# Designing a minibinder against a DUF2087 protein

How do you cover a surface where nonpolar patches lie among charged side chains? A binder must shield the patches from water without stranding a charge or crowding it with another of the same sign. That is the problem posed by this DUF2087 domain-containing protein from Micrococcales.

Target sequence: MDRARSSDPTGVGDPAPATPPASVARFFRHGTLPVMPRRLADRDRVLAYVASRTLPVDDPVGERALTLRLAELTRDPVGLRRALVDAGLVTRTRDGAEYWRTRVTEFDAL

Starting minibinder: EIIIELREREKGSGGYSVEFIIRVRSGKAEITVRSLKTKNGENYLFARVRRGKDVILIAQELSEDMTDEEVLEAMIEVALKFL

Predicted starting complex, target first:
């Protein structure tokens, strides 16, 4: 019996863990982001984690699905979604129906 | 090594399909290019370019009136550019 499997790792694009890593953990309270960090470098890192937590690198995510995932992290999911786009981490179709990653982050499993 | 995989599938959550997938491997480079068509006829190309541990993501809108052959040619051009 041949049990050979593709060795191509499918871990590329796995979501970042729900527990925030130490580099951003201080900005989260009870799994949510109550306010955006004031320093730009911290803001960029938090947004990078959010992108890696909520969108895979390979496939688009529908607008509603992405917004629901972001709602797990914030009381302003539409604002956070906008911030991801403004940061150049995510883009979308012209009609706004589908969102996808445009940049890898330090939190992606590569 | 060049692997071309033609794939049609039903739309995901937002009503898109992946039309073509091209995977190119040469030396340290591994490049995957995918085309996507939305239900409104928008065409997109996105690619993942891996060189060792470095990964770049590319997203590009394609003309809505491109034929399948033209889409494949664009995908191959991107793969070769980053090879």

Every structure and binding outcome here is computed, not measured. Each round makes swaps in the binder and compares the variant with the working design, the best so far. Target residues are always labelled as such.

## Round 1

Q: Does predicted binding rise after Y44->A, V55->F and L57->S?

A: No, it falls sharply. Originally, Y44 on strand 3 lies against target T93 and W100, while V55 and L57 on strand 4 cover the patch around target V104. The variant has no reliable pose. Shrinking two large side chains probably removes useful nonpolar surface.

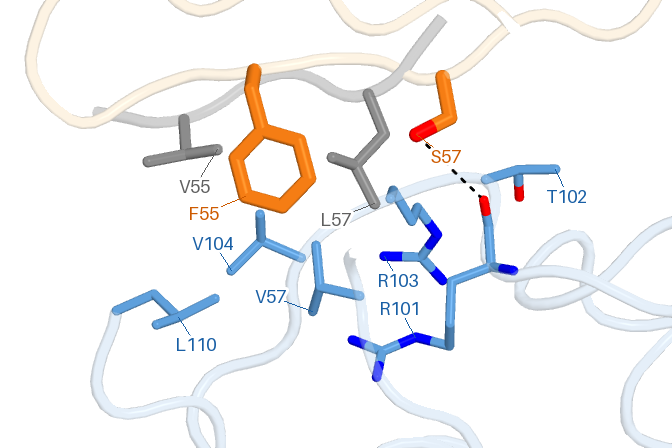
L57->S and V55->F near target V57, R101 to V104 and L110, with old side chains gray, new ones orange and target residues blue. Each close-up shows one of several predicted models, with close polar atoms joined by dashes; the text goes by what most predictions agree on, which may be fewer bonds.

## Round 2

Q: Is predicted binding better after Y16->H, R34->K and L57->P, or not?

A: Not better, but worse. Y16 on strand 1 had rested on target P60 and E98, and R34 on strand 2 had paired with target D59. The variant cannot be placed confidently. Proline lacks a backbone NH and may disrupt strand 4.

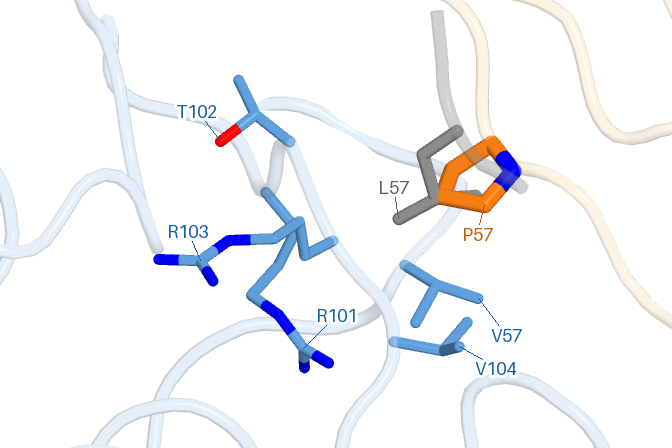
L57->P near target V57 and R101 to V104.

## Round 3

Q: Is the Y16->W, E30->T, E61->D variant expected to bind worse?

A: Yes, worse. E30 on strand 2 had no lasting contact, while E61 on strand 4 had a salt bridge to target R94. Tryptophan may fit poorly where Y16 sat, but the uncertain pose leaves the cause open.

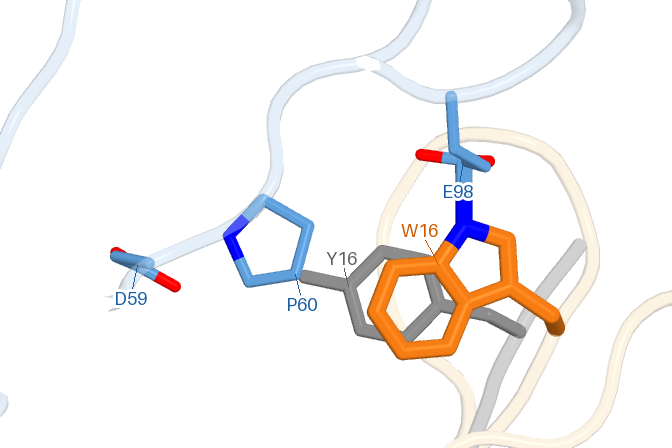
Y16->W near target D59, P60 and E98.

## Round 4

Q: Is the E61->D, E64->Y variant predicted to bind less well than the working design?

A: No, about as well, so the working design stays. E61 and loop residue E64 both give up salt bridges to target R94. The pose shifts, and Y16 loses its packing. These two bridges appear dispensable, perhaps because water competes for exposed charges.

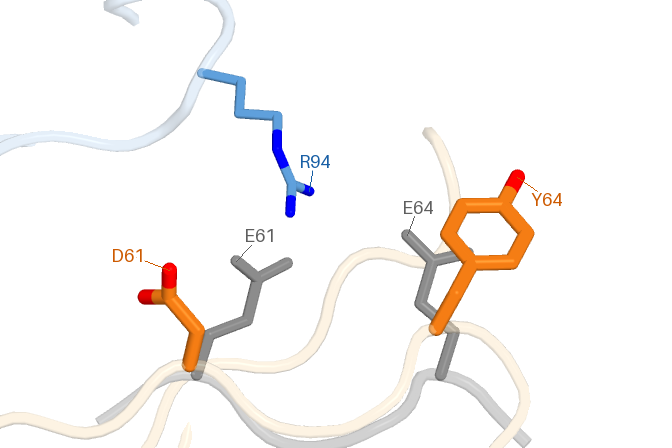
E61->D and E64->Y near target R94.

## Round 5

Q: Does predicted binding rise after G15->K, V55->E and E61->D?

A: No, it stays about flat, and nothing is kept. Loop position 15 loses its backbone hydrogen bond to target E98, and D61 again misses target R94. E55 touches target V104 but no longer L110. The pose shifts, and new packing by L36 and R48 may offset the losses.

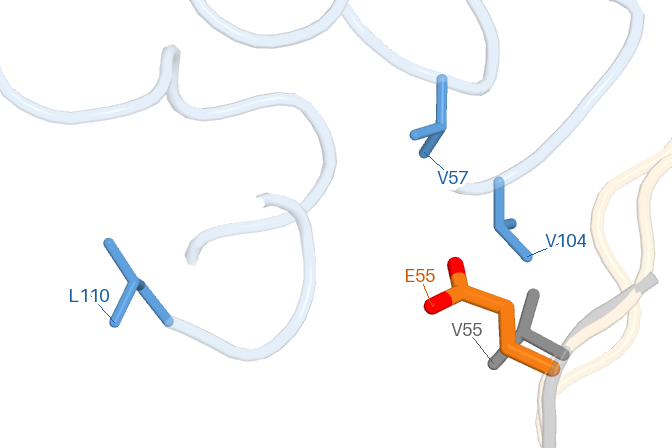
V55->E near target V57, V104 and L110.

## Round 6

Q: Do Y16->E, R23->Q and R34->Y improve predicted binding, or not?

A: They make it worse, and no dependable pose emerges. R23 on strand 1 had no steady partner. The likelier costs are an acid replacing the ring beside target E98, and the loss of the positive charge facing target D59.

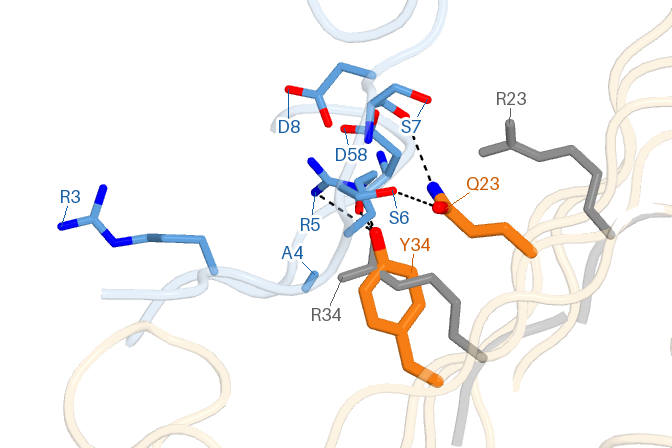
R34->Y and R23->Q, shown with target R3 to D8 and D58.

## Round 7

Q: Is the F46->I, A59->S, S63->K variant expected to bind worse?

A: No, far better, and it becomes the working design. On strand 3, F46 had lain against target D58 and P60, whereas I46 meets target W100. On strand 4, S59 hydrogen-bonds to that tryptophan, which alanine only packed against. Loop position 63 stays out of contact. A closer fit around target W100 plausibly explains the gain, though no swap is tested alone.

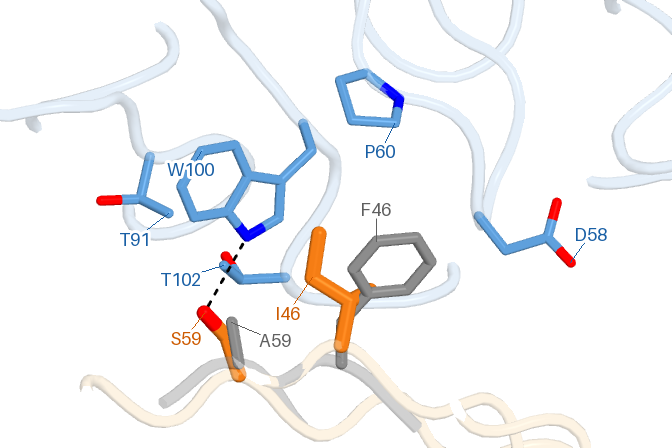
F46->I and A59->S near target D58, P60, T91, W100 and T102.

## Round 8

Q: Is the R34->K, V55->M variant predicted to bind less well than the working design?

A: No, it binds better in the prediction, and both swaps are kept. K34 preserves arginine's salt bridge to target D59 and hydrogen bond to the target D58 backbone. M55 holds target V104 and L110 and also reaches target V57. Methionine's long, flexible side chain may suit this nonpolar patch.

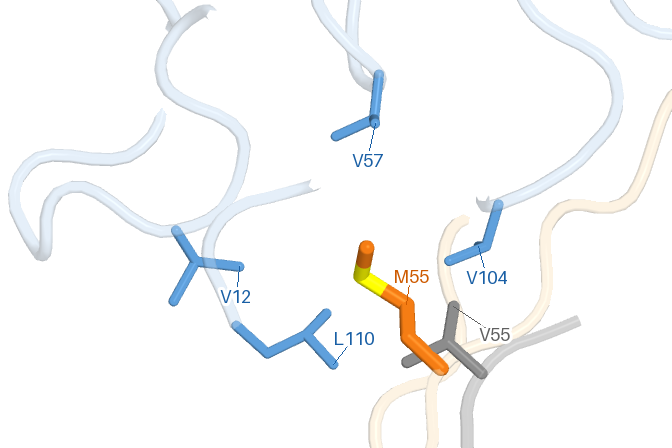
V55->M near target V12, V57, V104 and L110.

## Round 9

Q: Does predicted binding rise after G14->A, R50->H and E61->K?

A: No, it falls. Loop position 14 only grazes the target either way, and H50 on strand 3 touches target V12 as arginine did. K61, however, puts a positive charge beside target R94, and E42 loses some contacts with that arginine. Since losing the E61 bridge was tolerated earlier, repulsion is the likelier explanation.

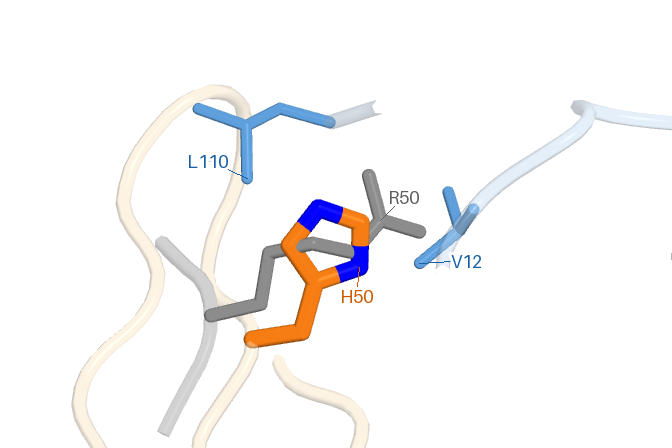
R50->H near target V12 and L110.

## Round 10

Q: Is predicted binding better after Y44->W and E64->N, or not?

A: Better, yes, and both carry forward. W44 stays against target W100 but leaves target T93, which T38 and E42 now touch. N64 gives up the salt bridge to target R94, as happened without cost in round 4. The broader ring may cover the target's tryptophan more effectively.

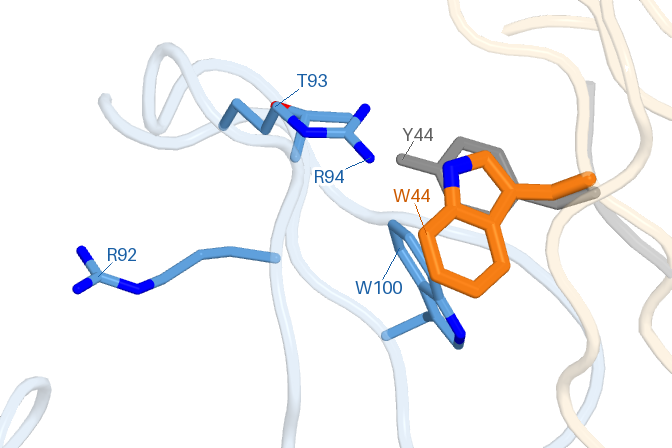
Y44->W near target R92, T93, R94 and W100.

## Round 11

Q: Is the G15->S, R25->K, E42->R variant expected to bind worse?

A: Yes, far worse. S15 still hydrogen-bonds to target E98, and position 25 on strand 1 stays out of contact. E42 on strand 3 had held target R94 through both a salt bridge and a hydrogen bond to its backbone. R42 loses both and brings like charges together, probably the main cost.

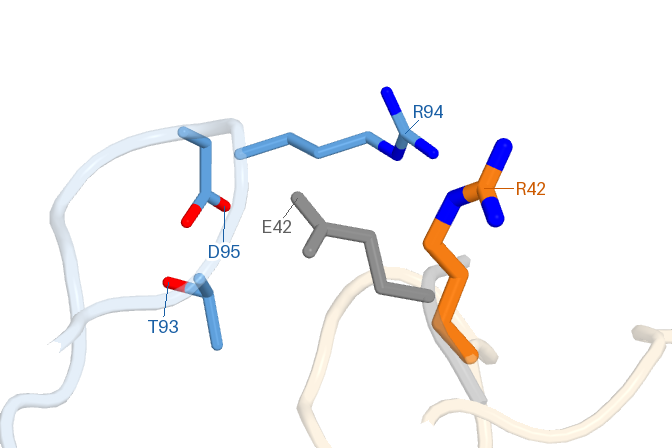
E42->R near target T93, R94 and D95.

## Round 12

Q: Is the R9->Q, L36->Y, T38->F variant predicted to bind less well than the working design?

A: No, the prediction improves, and all three are adopted. Loop position 9 has no steady contact before or after. On strand 2, Y36 keeps leucine's packing on target P60 and adds packing and a hydrogen bond with target D59. F38 spans target P60, T93, E98 and W100, where threonine reached only T93. The rings seem to fill spare room, outweighing losses such as the R48 salt bridge to target D58.

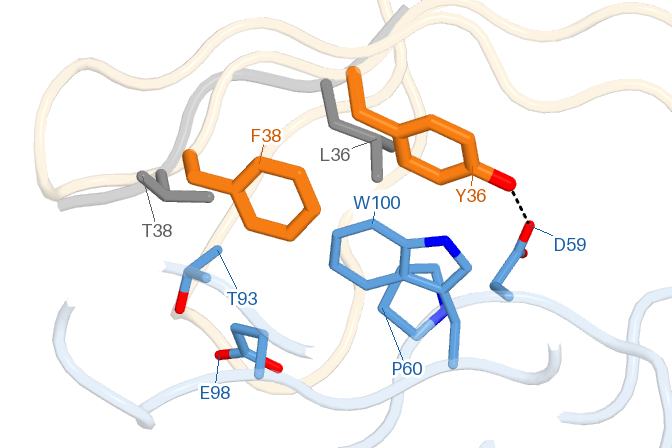
T38->F and L36->Y near target D59, P60, T93, E98 and W100.

## Round 13

Q: Does predicted binding rise after K34->R and E42->Y?

A: No, it falls steeply. The binder takes a different pose, with R34 only brushing target V12 and Y42 out of contact. The salt bridges from these positions to target D59 and R94 are gone. Arginine served at 34 in the starting design, so suspicion falls mainly on losing E42.

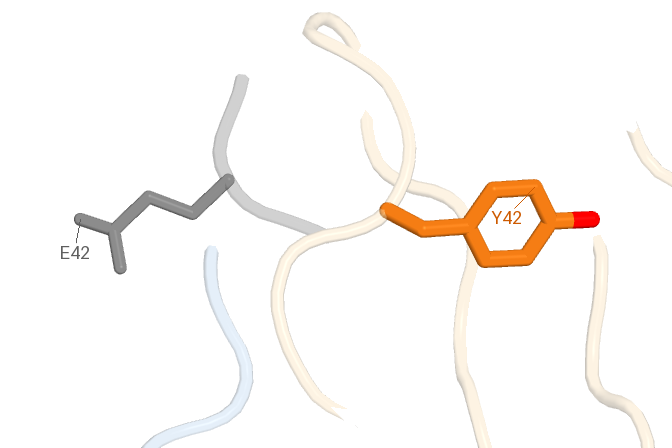
E42->Y, with the old binder laid onto the new pose and no target residue near enough to draw.

## Round 14

Q: Do R50->Q and L57->S improve predicted binding, or not?

A: They make it worse. Q50 loses only glancing contacts. L57 had nestled against target V57 and R101 to V104, whereas S57 touches target T102 and hydrogen-bonds to the target R101 backbone. That bond apparently cannot replace leucine's nonpolar packing.

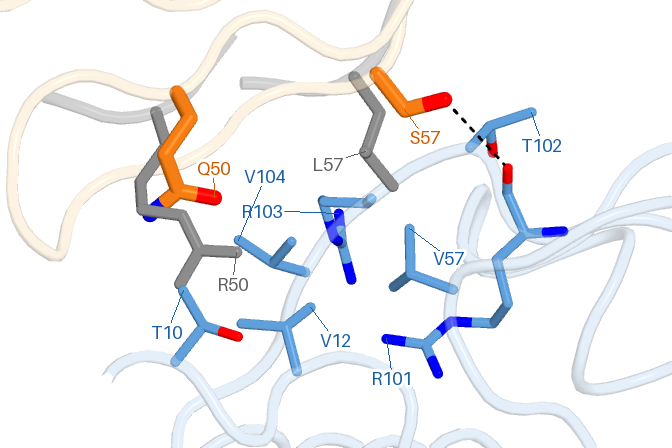
L57->S and R50->Q near target T10, V12, V57 and R101 to V104.

## Round 15

Q: Is the Y16->I, L57->W variant expected to bind worse?

A: Yes, worse. I16 loses tyrosine's packing on target P60 and E98 and its hydrogen bond to the target P60 backbone. W57 still covers target R101 to V104, but trades target V57 for D58. Either the lost ring at 16 or the extra bulk at 57 could be responsible.

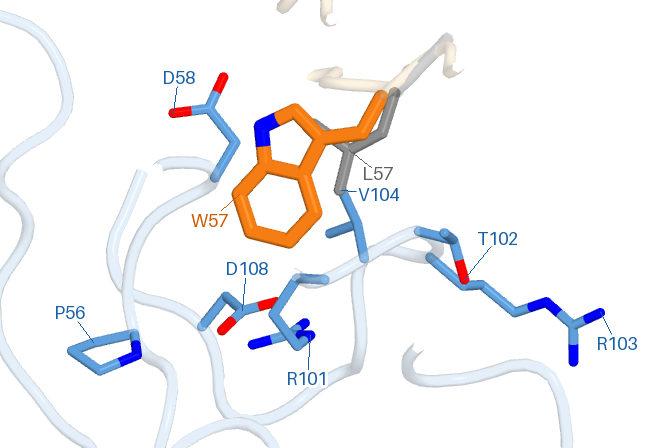
L57->W near target P56, D58, R101 to V104 and D108.

## Round 16

Q: Is the F38->N, R48->P, S59->K variant predicted to bind less well than the working design?

A: Yes, much less well, with no trustworthy pose. The swaps remove the broad F38 ring, the R48 salt bridge to target D8 and the serine that bonds to target W100. Proline may also distort strand 3, and lysine may not fit at 59.

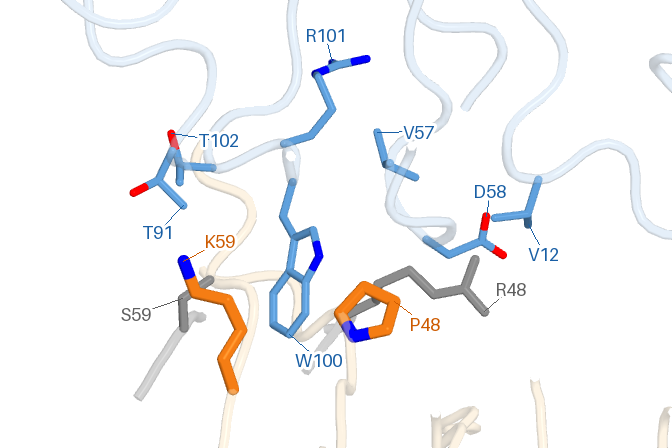
R48->P and S59->K near target V12, V57, D58, T91 and W100 to T102.

## The resulting design

The best design comes from round 12 and carries the swaps of rounds 7, 8, 10 and 12. It is predicted to bind far better than the start, with a confidently modelled interface.

Its sequence: EIIIELREQEKGSGGYSVEFIIRVRSGKAEITVKSYKFKNGENWLIARVRRGKDMILISQELKNDMTDEEVLEAMIEVALKFL

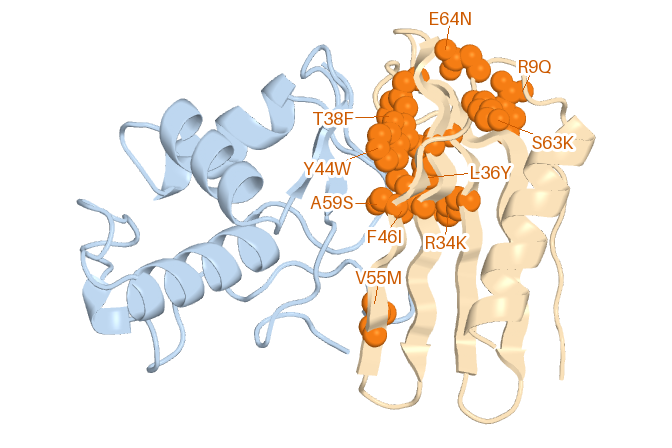
The final complex, with the target pale blue, the binder pale orange and side chains that differ from the start as orange spheres.

## What this target wants

Because swaps came in groups, these preferences are inferences. The predictions favor surrounding target W100 with aromatic F38 and W44, branched I46 and a small hydrogen-bonding S59. They favor tyrosines at 16 and 36, whose rings rest on target P60 while their hydroxyls can bond to nearby polar groups. The patch around target V57 and V104 suits medium-sized nonpolar side chains, M55 and L57.

Among charges, the predictions favor E42 facing target R94 and a positive residue at 34 facing target D59. The salt bridges from 61 and 64 appear optional. They disfavor positive charge at 42 or 61, proline in the contacting strands, and replacing Y16, E42 or L57 with any of the alternatives tried.